# A minibinder against a putative methyltransferase from Actinomycetes

This site on a putative methyltransferase from Actinomycetes mixes aromatic and aliphatic side chains with arginines and acids. A binder has to cover the nonpolar surface without leaving polar groups stripped of both water and a partner. Every structure and outcome here comes from a structural model and is plausible but experimentally unverified.

Target sequence: MTRPFYTSHADLYDKLITDPVEPWVAAVHALLGGVPARSPGAGRAPSEGAPARILDAGCGTGRHAAALIALGHRVDLADASAELLALAARRCPGARTMLVDLCAWQPPPDYDAVACRGVLNDMITDEDRAAAVTALASALRPGGRLFLDVRDAAATRARSVTRLSYTSHASWDGGLLTIAEQFGDEPVHHFTMRPWTIAELTSRLTANGLTGITIDPGVGRRTPDRLFVTATRAMPGL

Starting binder, 77 residues in three helices: MRLTREQREHLDRAQRRLRALYLIFREFAESEDGDEGQLRRIILFMARIFREARRYFGWSDGEYDAFVNRSFERMMN

Predicted complex (target, then binder):
């Protein structure tokens, strides 16, 4: 049985990861105030100081999850990369980890909040986009809140970048942004993303029974081409 | 020194590639231009270089761990 590379060297890769997490974490934490108690008339709501149960969907190396845990929340970790999830598990000891593909996942509605930062841009086909949004929405309990970061198709530009020995070239192929990039002398790496229109995102959130949709400029992002999106899973109404 | 010239050249190339990736990582991690996807891809390229070296040398777990540790020390200094 072959051990995953990152499981044995997670500490070394942690030394490279220094990105600021505060703006995203602060935004999510502040906005938990709208989430009601799990039981009618029983316990305190997350807005009343009770810990929220949060899913970090596409958790990467667990930096945002670790900061939310430090604020007292219970965070479960989901990512499609076994390598990154192993780093996240080390950063967040005791947290539940799940190796999942959002496009093929049917989570139970267990979470007060679901946070998904930047992952939805990798959903290329309409089928994958629909499945991923459904999975995220399905993970919320009634009254739970979804927090998204996506690339804004209206603000995204095809750019050429040169910095040190890094180069990249991006071009549009319809609604797809295709990128060729090279890190030093490494082989050219090609990949594709599909930025989101506000209309498409709103339509898919609404189709999944989410309401109270807000759309703001991206949080904790250095470029102005991201959206911060929140939505609420409706409580059963009268 | 137990390495052939060819083997030493292979290690020197791996170290130069790792150093270049580290410098790019640091540049974007410390600037406004950094993107999480780009940083994630840098980590995965480093992992590939380590796996290629292990395959080339046929290292045991212990020899491989030593190489990885020394490489991180070298590329970050």
């Amino acid at each position: 049985m072959t051990r995953p590379f990152y499981t044995s060297h997670a500490d070394l890769y942690d030394k490279l990861i220094t990105d600021p997490v505060e703006p995203w974490v602060a935004a999510v934490h502040a906005l938990l105030g709208g989430v009601p108690a799990r039981s009618p008339g029983a316990g305190r709501a997350p807005s009343e100081g009770a810990p929220a149960r949060i899913l970090d969907a596409g958790c990467g190396t667990g930096r945002h999850a670790a900061a939310l845990i430090a604020l007292g929340h219970r965070v479960d970790l989901a990512d499609a990369s076994a390598e990154l999830l192993a780093l996240a598990a080390r950063r967040c000891p005791g947290a539940r980890t799940m190796l999942v593909d959002l496009c093929a996942w049917q989570p139970p509605p267990d979470y007060d909040a679901v946070a998904c930062r930047g992952v939805l841009n990798d959903m290329i086909t309409d089928e994958d986009r629909a499945a991923a949004v459904t999975a995220l929405a399905s993970a919320l309990r009634p009254g739970g809140r979804l927090f998204l970061d996506v690339r804004d198709a209206a603000a995204t530009r095809a750019r050429s970048v040169t910095r040190l020995s890094y180069t990249s070239h991006a071009s549009w192929d319809g609604g797809l942004l295709t990128i060729a990039e090279q890190f030093g002398d490494e082989p050219v790496h090609h990949f594709t993303m599909r930025p989101w229109t506000i209309a498409e995102l709103t339509s898919r959130l609404t189709a999944n029974g989410l309401t109270g949709i807000t759309i703001d400029p991206g949080v904790g992002r250095r470029t102005p081409d991201r959206l911060f999106v929140t939505a609420t899973r409706a409580m059963p109404g009268l | 020194m137990r390495l052939t010239r060819e083997q030493r050249e292979h290690l020197d190339r791996a170290q130069r590639r790792l150093r270049a990736l580290y410098l790019i990582f640091r540049e974007f991690a410390e600037s406004e231009d950094g993107d999480e996807g780009q940083l994630r891809r840098i980590i995965l390229f480093m992992a590939r270089i380590f796996r290629e070296a292990r395959r080339y040398f046929g290292w045991s777990d212990g020899e491989y761990d030593a190489f990885v540790n020394r490489s991180f020390e070298r590329m970050m200094n």

Edits are always in the binder, and the residues they contact are the target's. Each variant is compared with the parent, the best design up to that point.

## Helices 1 and 3

Variant 1 combines I24W and F72W. I24 lies against target Y166 and F183, and F72 against target L12, Y13 and L16. The result is a large predicted loss. The model cannot place this binder reliably, so new contacts are unknown, although two bulky indoles may simply not fit.

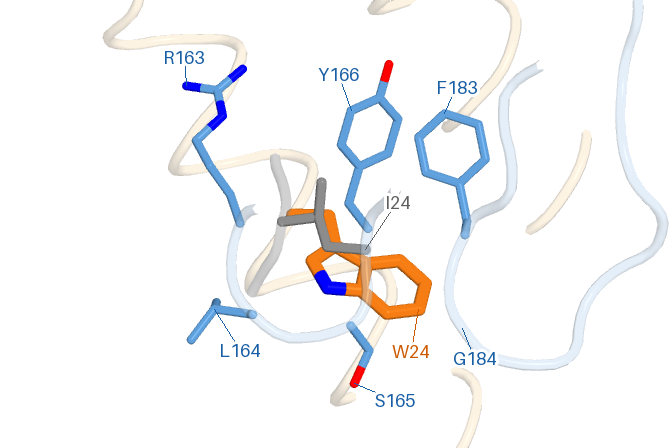
I24W near target Y166 and F183, with the old side chain gray, the new one orange and target residues blue. Only one of the repeated predictions is pictured each time, with dashes for its possible hydrogen bonds; only those that persist from model to model count as bonds in the text.

Variant 2 makes N69R and R74L in helix 3, where N69 grazes target L12 and R74 has no lasting contact. The pair is predicted to be tolerated, with no gain, and is not kept. R69 rests on L12 and pairs with target D11, but an exposed salt bridge may add little in competition with water.

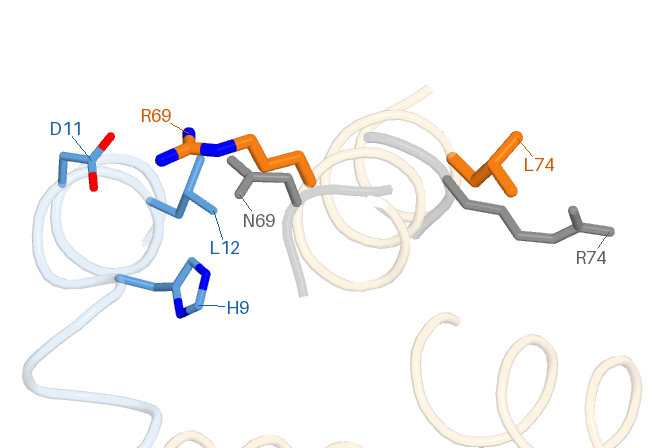
N69R and R74L, with target H9, D11 and L12.

## The target's T18 loop and Y166–F183 surface

Variant 3 introduces L39Q and I43L in helix 2. L39 only brushes target D19, while I43 contacts target Y6 and Y13. A large predicted gain makes this the new parent. Q39 lies along target L16, I17 and T18 and hydrogen-bonds to T18, including its backbone; L43 retains Y13. An amide can satisfy loop polar groups as leucine cannot, a plausible explanation, though the edits are not separated.

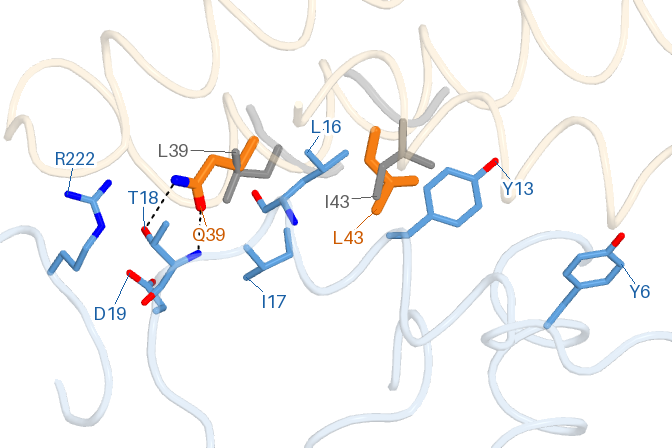
L39Q and I43L, with target Y6, Y13 and L16 through D19.

Variant 4 carries L23G, I24Y and G34Y. L23 skims target L164, I24 contacts Y166 and F183, and the backbone of loop residue G34 hydrogen-bonds to target R222. The combination is computed to be strongly unfavorable. Y24 adds hydrogen bonds to target S165 and the G184 backbone, and Y34 leans on R222, yet binder F28 loses target V161. Putting glycine into a helix and removing it from a loop may cost more than the new contacts return.

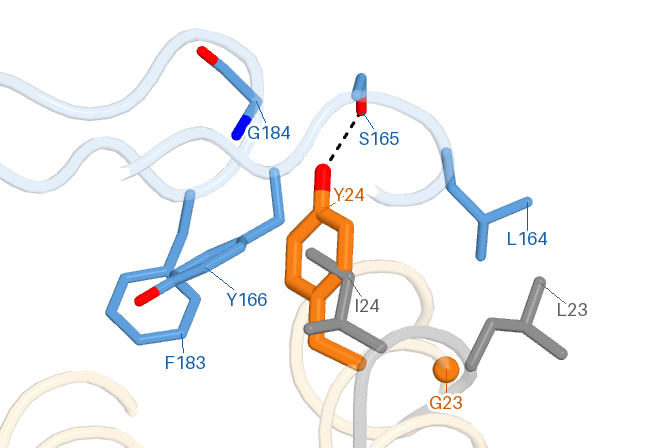
I24Y and L23G, with target L164, S165, Y166 and F183.

In variant 5, E27S and Q38V replace a glutamate that contacts target L164 and pairs with R163, and a glutamine lying on Y166 and F183. These edits are expected to hurt badly. Both new residues keep the same neighbors, but the salt bridge disappears. That loss, or the weaker helix preference of serine and valine, could be responsible.

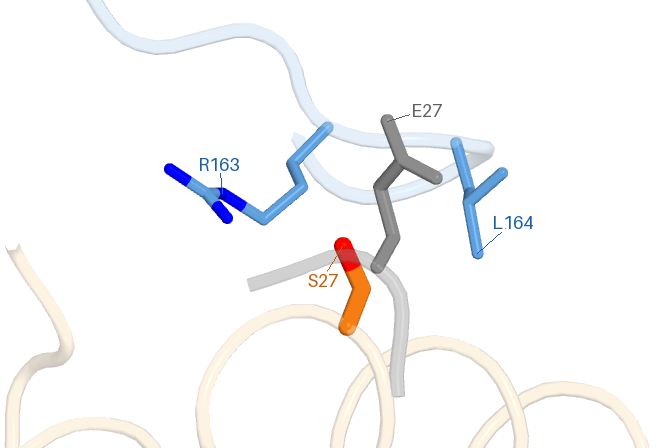
E27S, with target R163 and L164.

Variant 6 makes A29L, E30Q and A47G. The A29 backbone hydrogen-bonds to target T18 and R222, E30 grazes R222, and A47 lightly touches target Y13 and E83. A large loss is predicted. L29 meets T18 without those hydrogen bonds and binder F25 loses T18, while Q30 and G47 make no stable contact. Leucine may crowd the loop, and glycine may loosen helix 2.

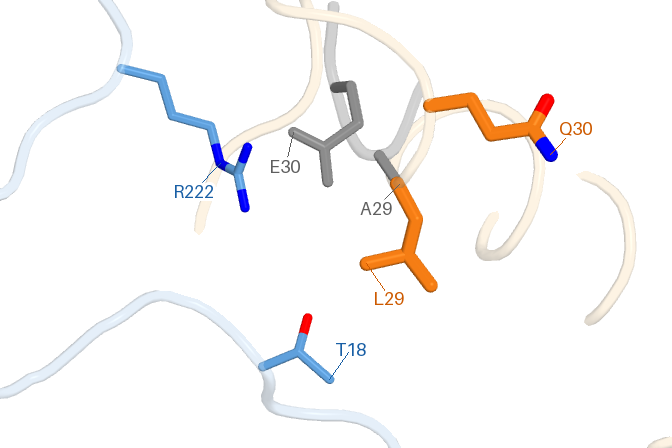
A29L and E30Q, with target T18 and R222.

## Helix 2 and its flanking helices

Variant 7 combines L23V, E36Q and L43I. L23 skims target L164 and L43 contacts Y13; E36 touches I17 and pairs with target R63, R117 and R221, but sits near the like charge of D19. The outcome is computed to be neutral, and the parent stays. Q36 keeps only I17, so relief from repulsion may offset the lost salt bridges. I43 reaches Y13, L16 and I17, and its harmless return points to Q39 as the likelier source of the earlier gain.

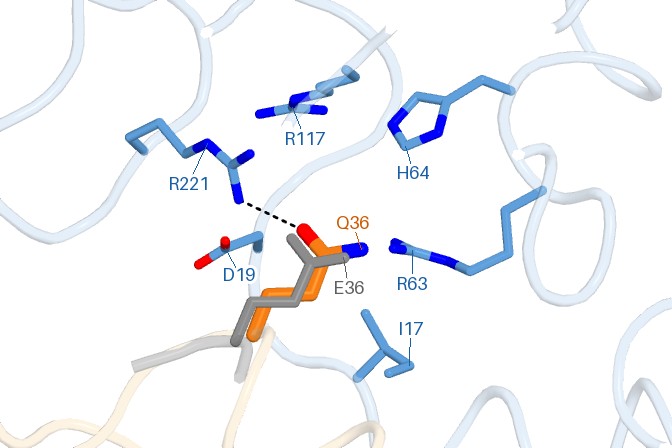
E36Q, with target I17, D19, R63, R117 and R221.

Variant 8 introduces L21V, F50N and N69K. L21 rests on target F183 and F50 on Y13, while N69 glances off T7 and L12. Together they are predicted to be highly damaging. V21 hardly reaches F183, N50 trades packing for a hydrogen bond to Y13, and K69 remains marginal. Reduced cover of both target rings is a likely cause.

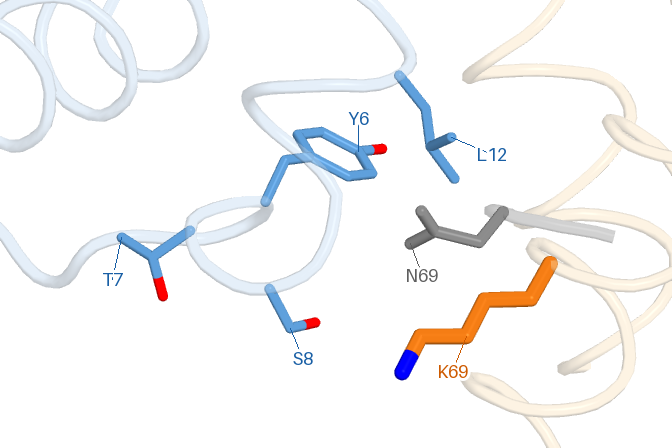
N69K, with target T7, S8 and L12.

Variant 9 pairs R51E with F72I. R51 forms a salt bridge with target E83, and F72 spans L12, Y13 and L16. No appreciable change is predicted, so neither edit is retained. E51 leaves the interface and I72 contacts target L12 and K15. Binder L43 picks up L12 and L16, perhaps compensating for the missing ring.

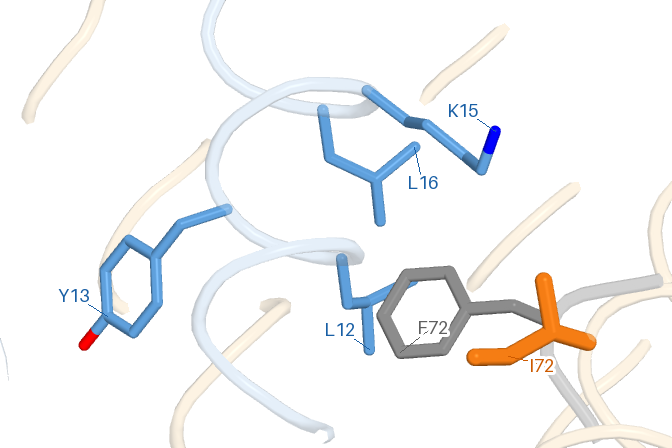
F72I, with target L12, Y13, K15 and L16.

Variant 10 makes I24V, F28Q and L43A. I24 contacts target Y166 and F183, F28 lies against V161, R163 and Y166, and L43 touches Y13. The set is computed to be very unfavorable. V24 and A43 keep their partners, whereas Q28 loses its own and just grazes R222. This makes removal of the phenyl ring the leading suspect.

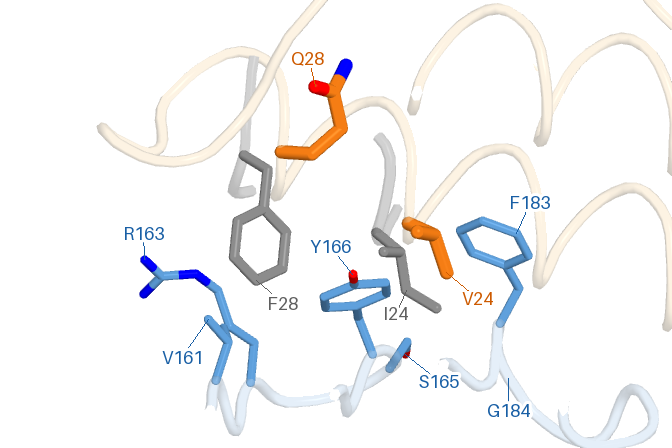
I24V and F28Q, with target V161, R163, Y166 and F183.

In variant 11, F50Y and M76Q alter residues resting on target Y13 and K15, respectively. Both are predicted to be tolerated together, without benefit, and the parent is unchanged. Y50 shifts to target F5, and Q76 has no persistent contact. One aromatic partner may substitute for another, and the methionine contact appears dispensable.

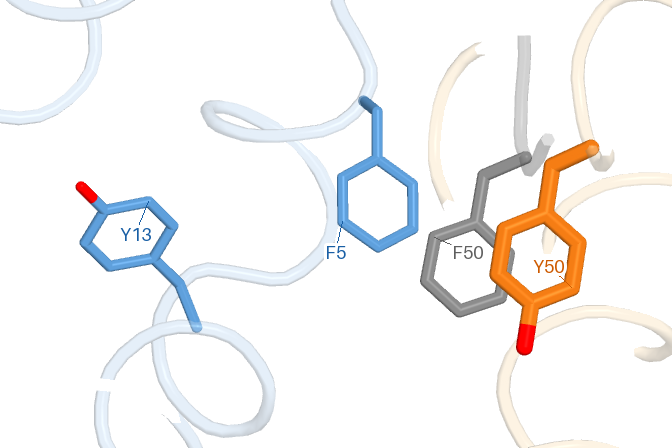
F50Y, with target F5 and Y13.

Variant 12 carries R40N, F45L and M76Q. R40 brushes target I17 and L84, F45 contacts F183 and E186, and M76 touches K15. This set is predicted to be advantageous and becomes the parent. N40 still brushes I17, L45 keeps F183, Q76 makes no lasting contact, and binder L44 gains target E83. Since M76Q belongs to a neutral pair in variant 11, the smaller helix 2 side chains are the likelier contributors, though the contacts do not clearly explain why.

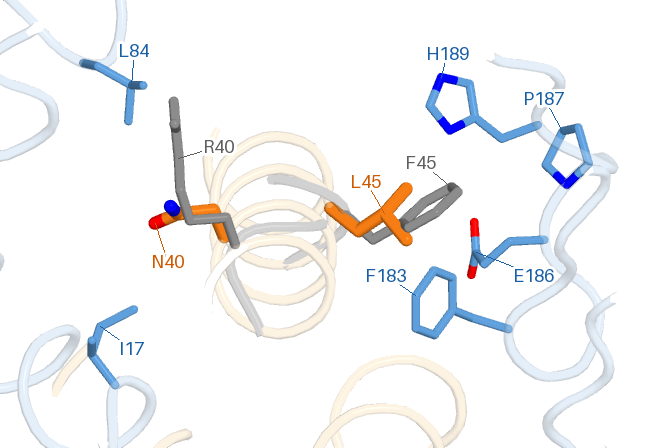
F45L and R40N, with target I17, L84, F183 and E186.

## Charged and aromatic contacts across the site

Variant 13 combines E36A, Y64W and F72S. E36 touches target I17 and pairs with R63 and R117, Y64 rests on H9, and F72 covers L12, Y13 and L16. A predicted loss follows. A36 and S72 retain only glancing contacts, W64 moves to target F5, and binder Q39 loses its backbone hydrogen bond to T18. Alanine and serine may be too small where glutamine and isoleucine are tolerated.

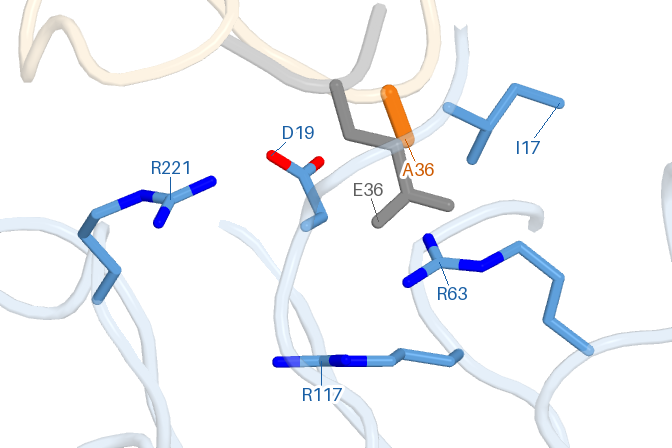
E36A, with target I17, D19, R63 and R117.

Variant 14 introduces F28M, R48T and F50Y. F28 contacts target V161, R163 and Y166, R48 has no regular partner, and F50 touches Y13. The edits are expected to hurt severely. M28 gains a backbone hydrogen bond to R222 but loses V161, T48 remains unengaged, and Y50 again moves to F5. Because F50Y is tolerated earlier, suspicion falls on the lost ring at 28, although threonine could also weaken helix 2.

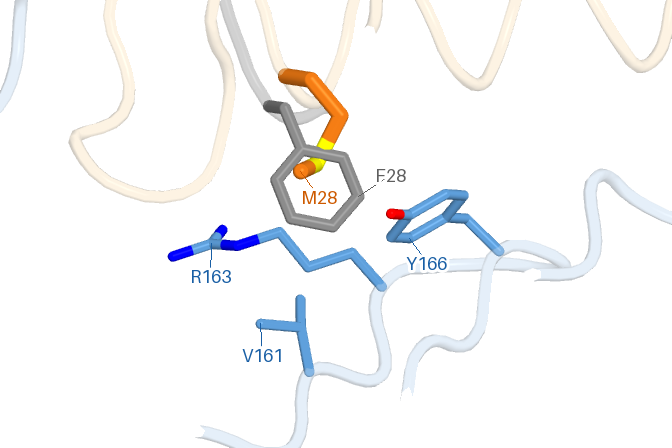
F28M, with target V161, R163 and Y166.

Variant 15 makes R51E and D65R, reversing charges that pair with target E83 and hydrogen-bond to target H9, respectively. The pair is computed to be unfavorable. E51 only skims target T2 through F5, R65 grazes T7, and binder Q39 loses L16 and I17. Variant 9 loses both the E83 and H9 interactions without penalty, so the arginine at 65 or the weakened Q39 packing may matter more.

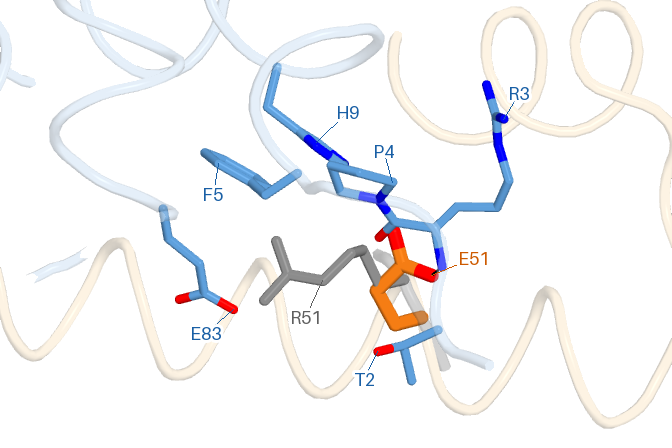
R51E, with target T2 through F5, H9 and E83.

Variant 16 pairs D33Y with F72L. Loop residue D33 forms a salt bridge with target R163, and F72 contacts L12, Y13 and L16. The prediction is a loss. Y33 lies against target R159 instead, and L72 keeps only L12. Given the tolerance for isoleucine at 72, the broken salt bridge is a reasonable but unproven explanation.

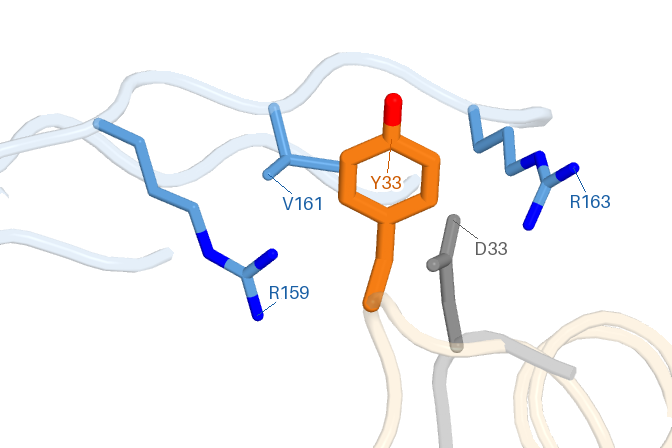
D33Y, with target R159, V161 and R163.

## The complete interface

The best design is variant 12, carrying L39Q, R40N, I43L, F45L and M76Q. It shows a large predicted gain over the start, and its interface is modelled with confidence.

Final sequence: MRLTREQREHLDRAQRRLRALYLIFREFAESEDGDEGQQNRILLLMARIFREARRYFGWSDGEYDAFVNRSFERMQN

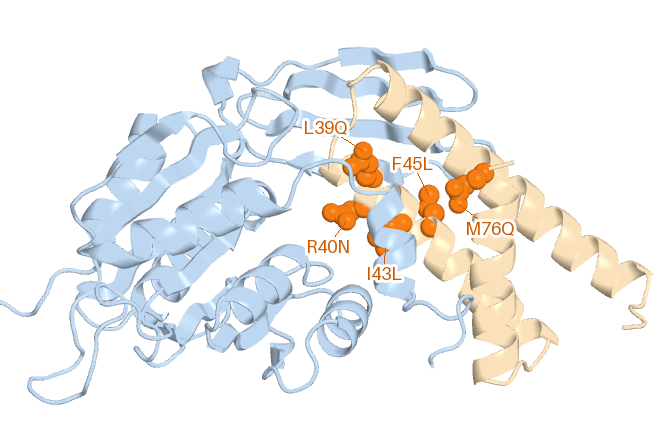
The final complex, with the target pale blue, the binder pale orange and side chains changed from the start as orange spheres.

The predictions favor glutamine at binder position 39, hydrogen-bonded to target T18, and phenylalanine at 28 against target V161, R163 and Y166. They favor medium-sized aliphatic residues at 21, 24, 42 and 45 around target F183, and nonpolar side chains at 43, 50 and 72 along the target's L12–L16 stretch. Acids at 27 and 33 suit target R163, while position 36 accepts glutamate or glutamine. Binder D35 with target R151 and R226, and binder R41 with target E181, persist but are untested.

Because edits come in groups, these assignments are inferences. The predictions argue against bulky rings at 24, a larger residue at 29, glycine within helices, very small residues at 36 and 72, and removal of the acids beside target R163.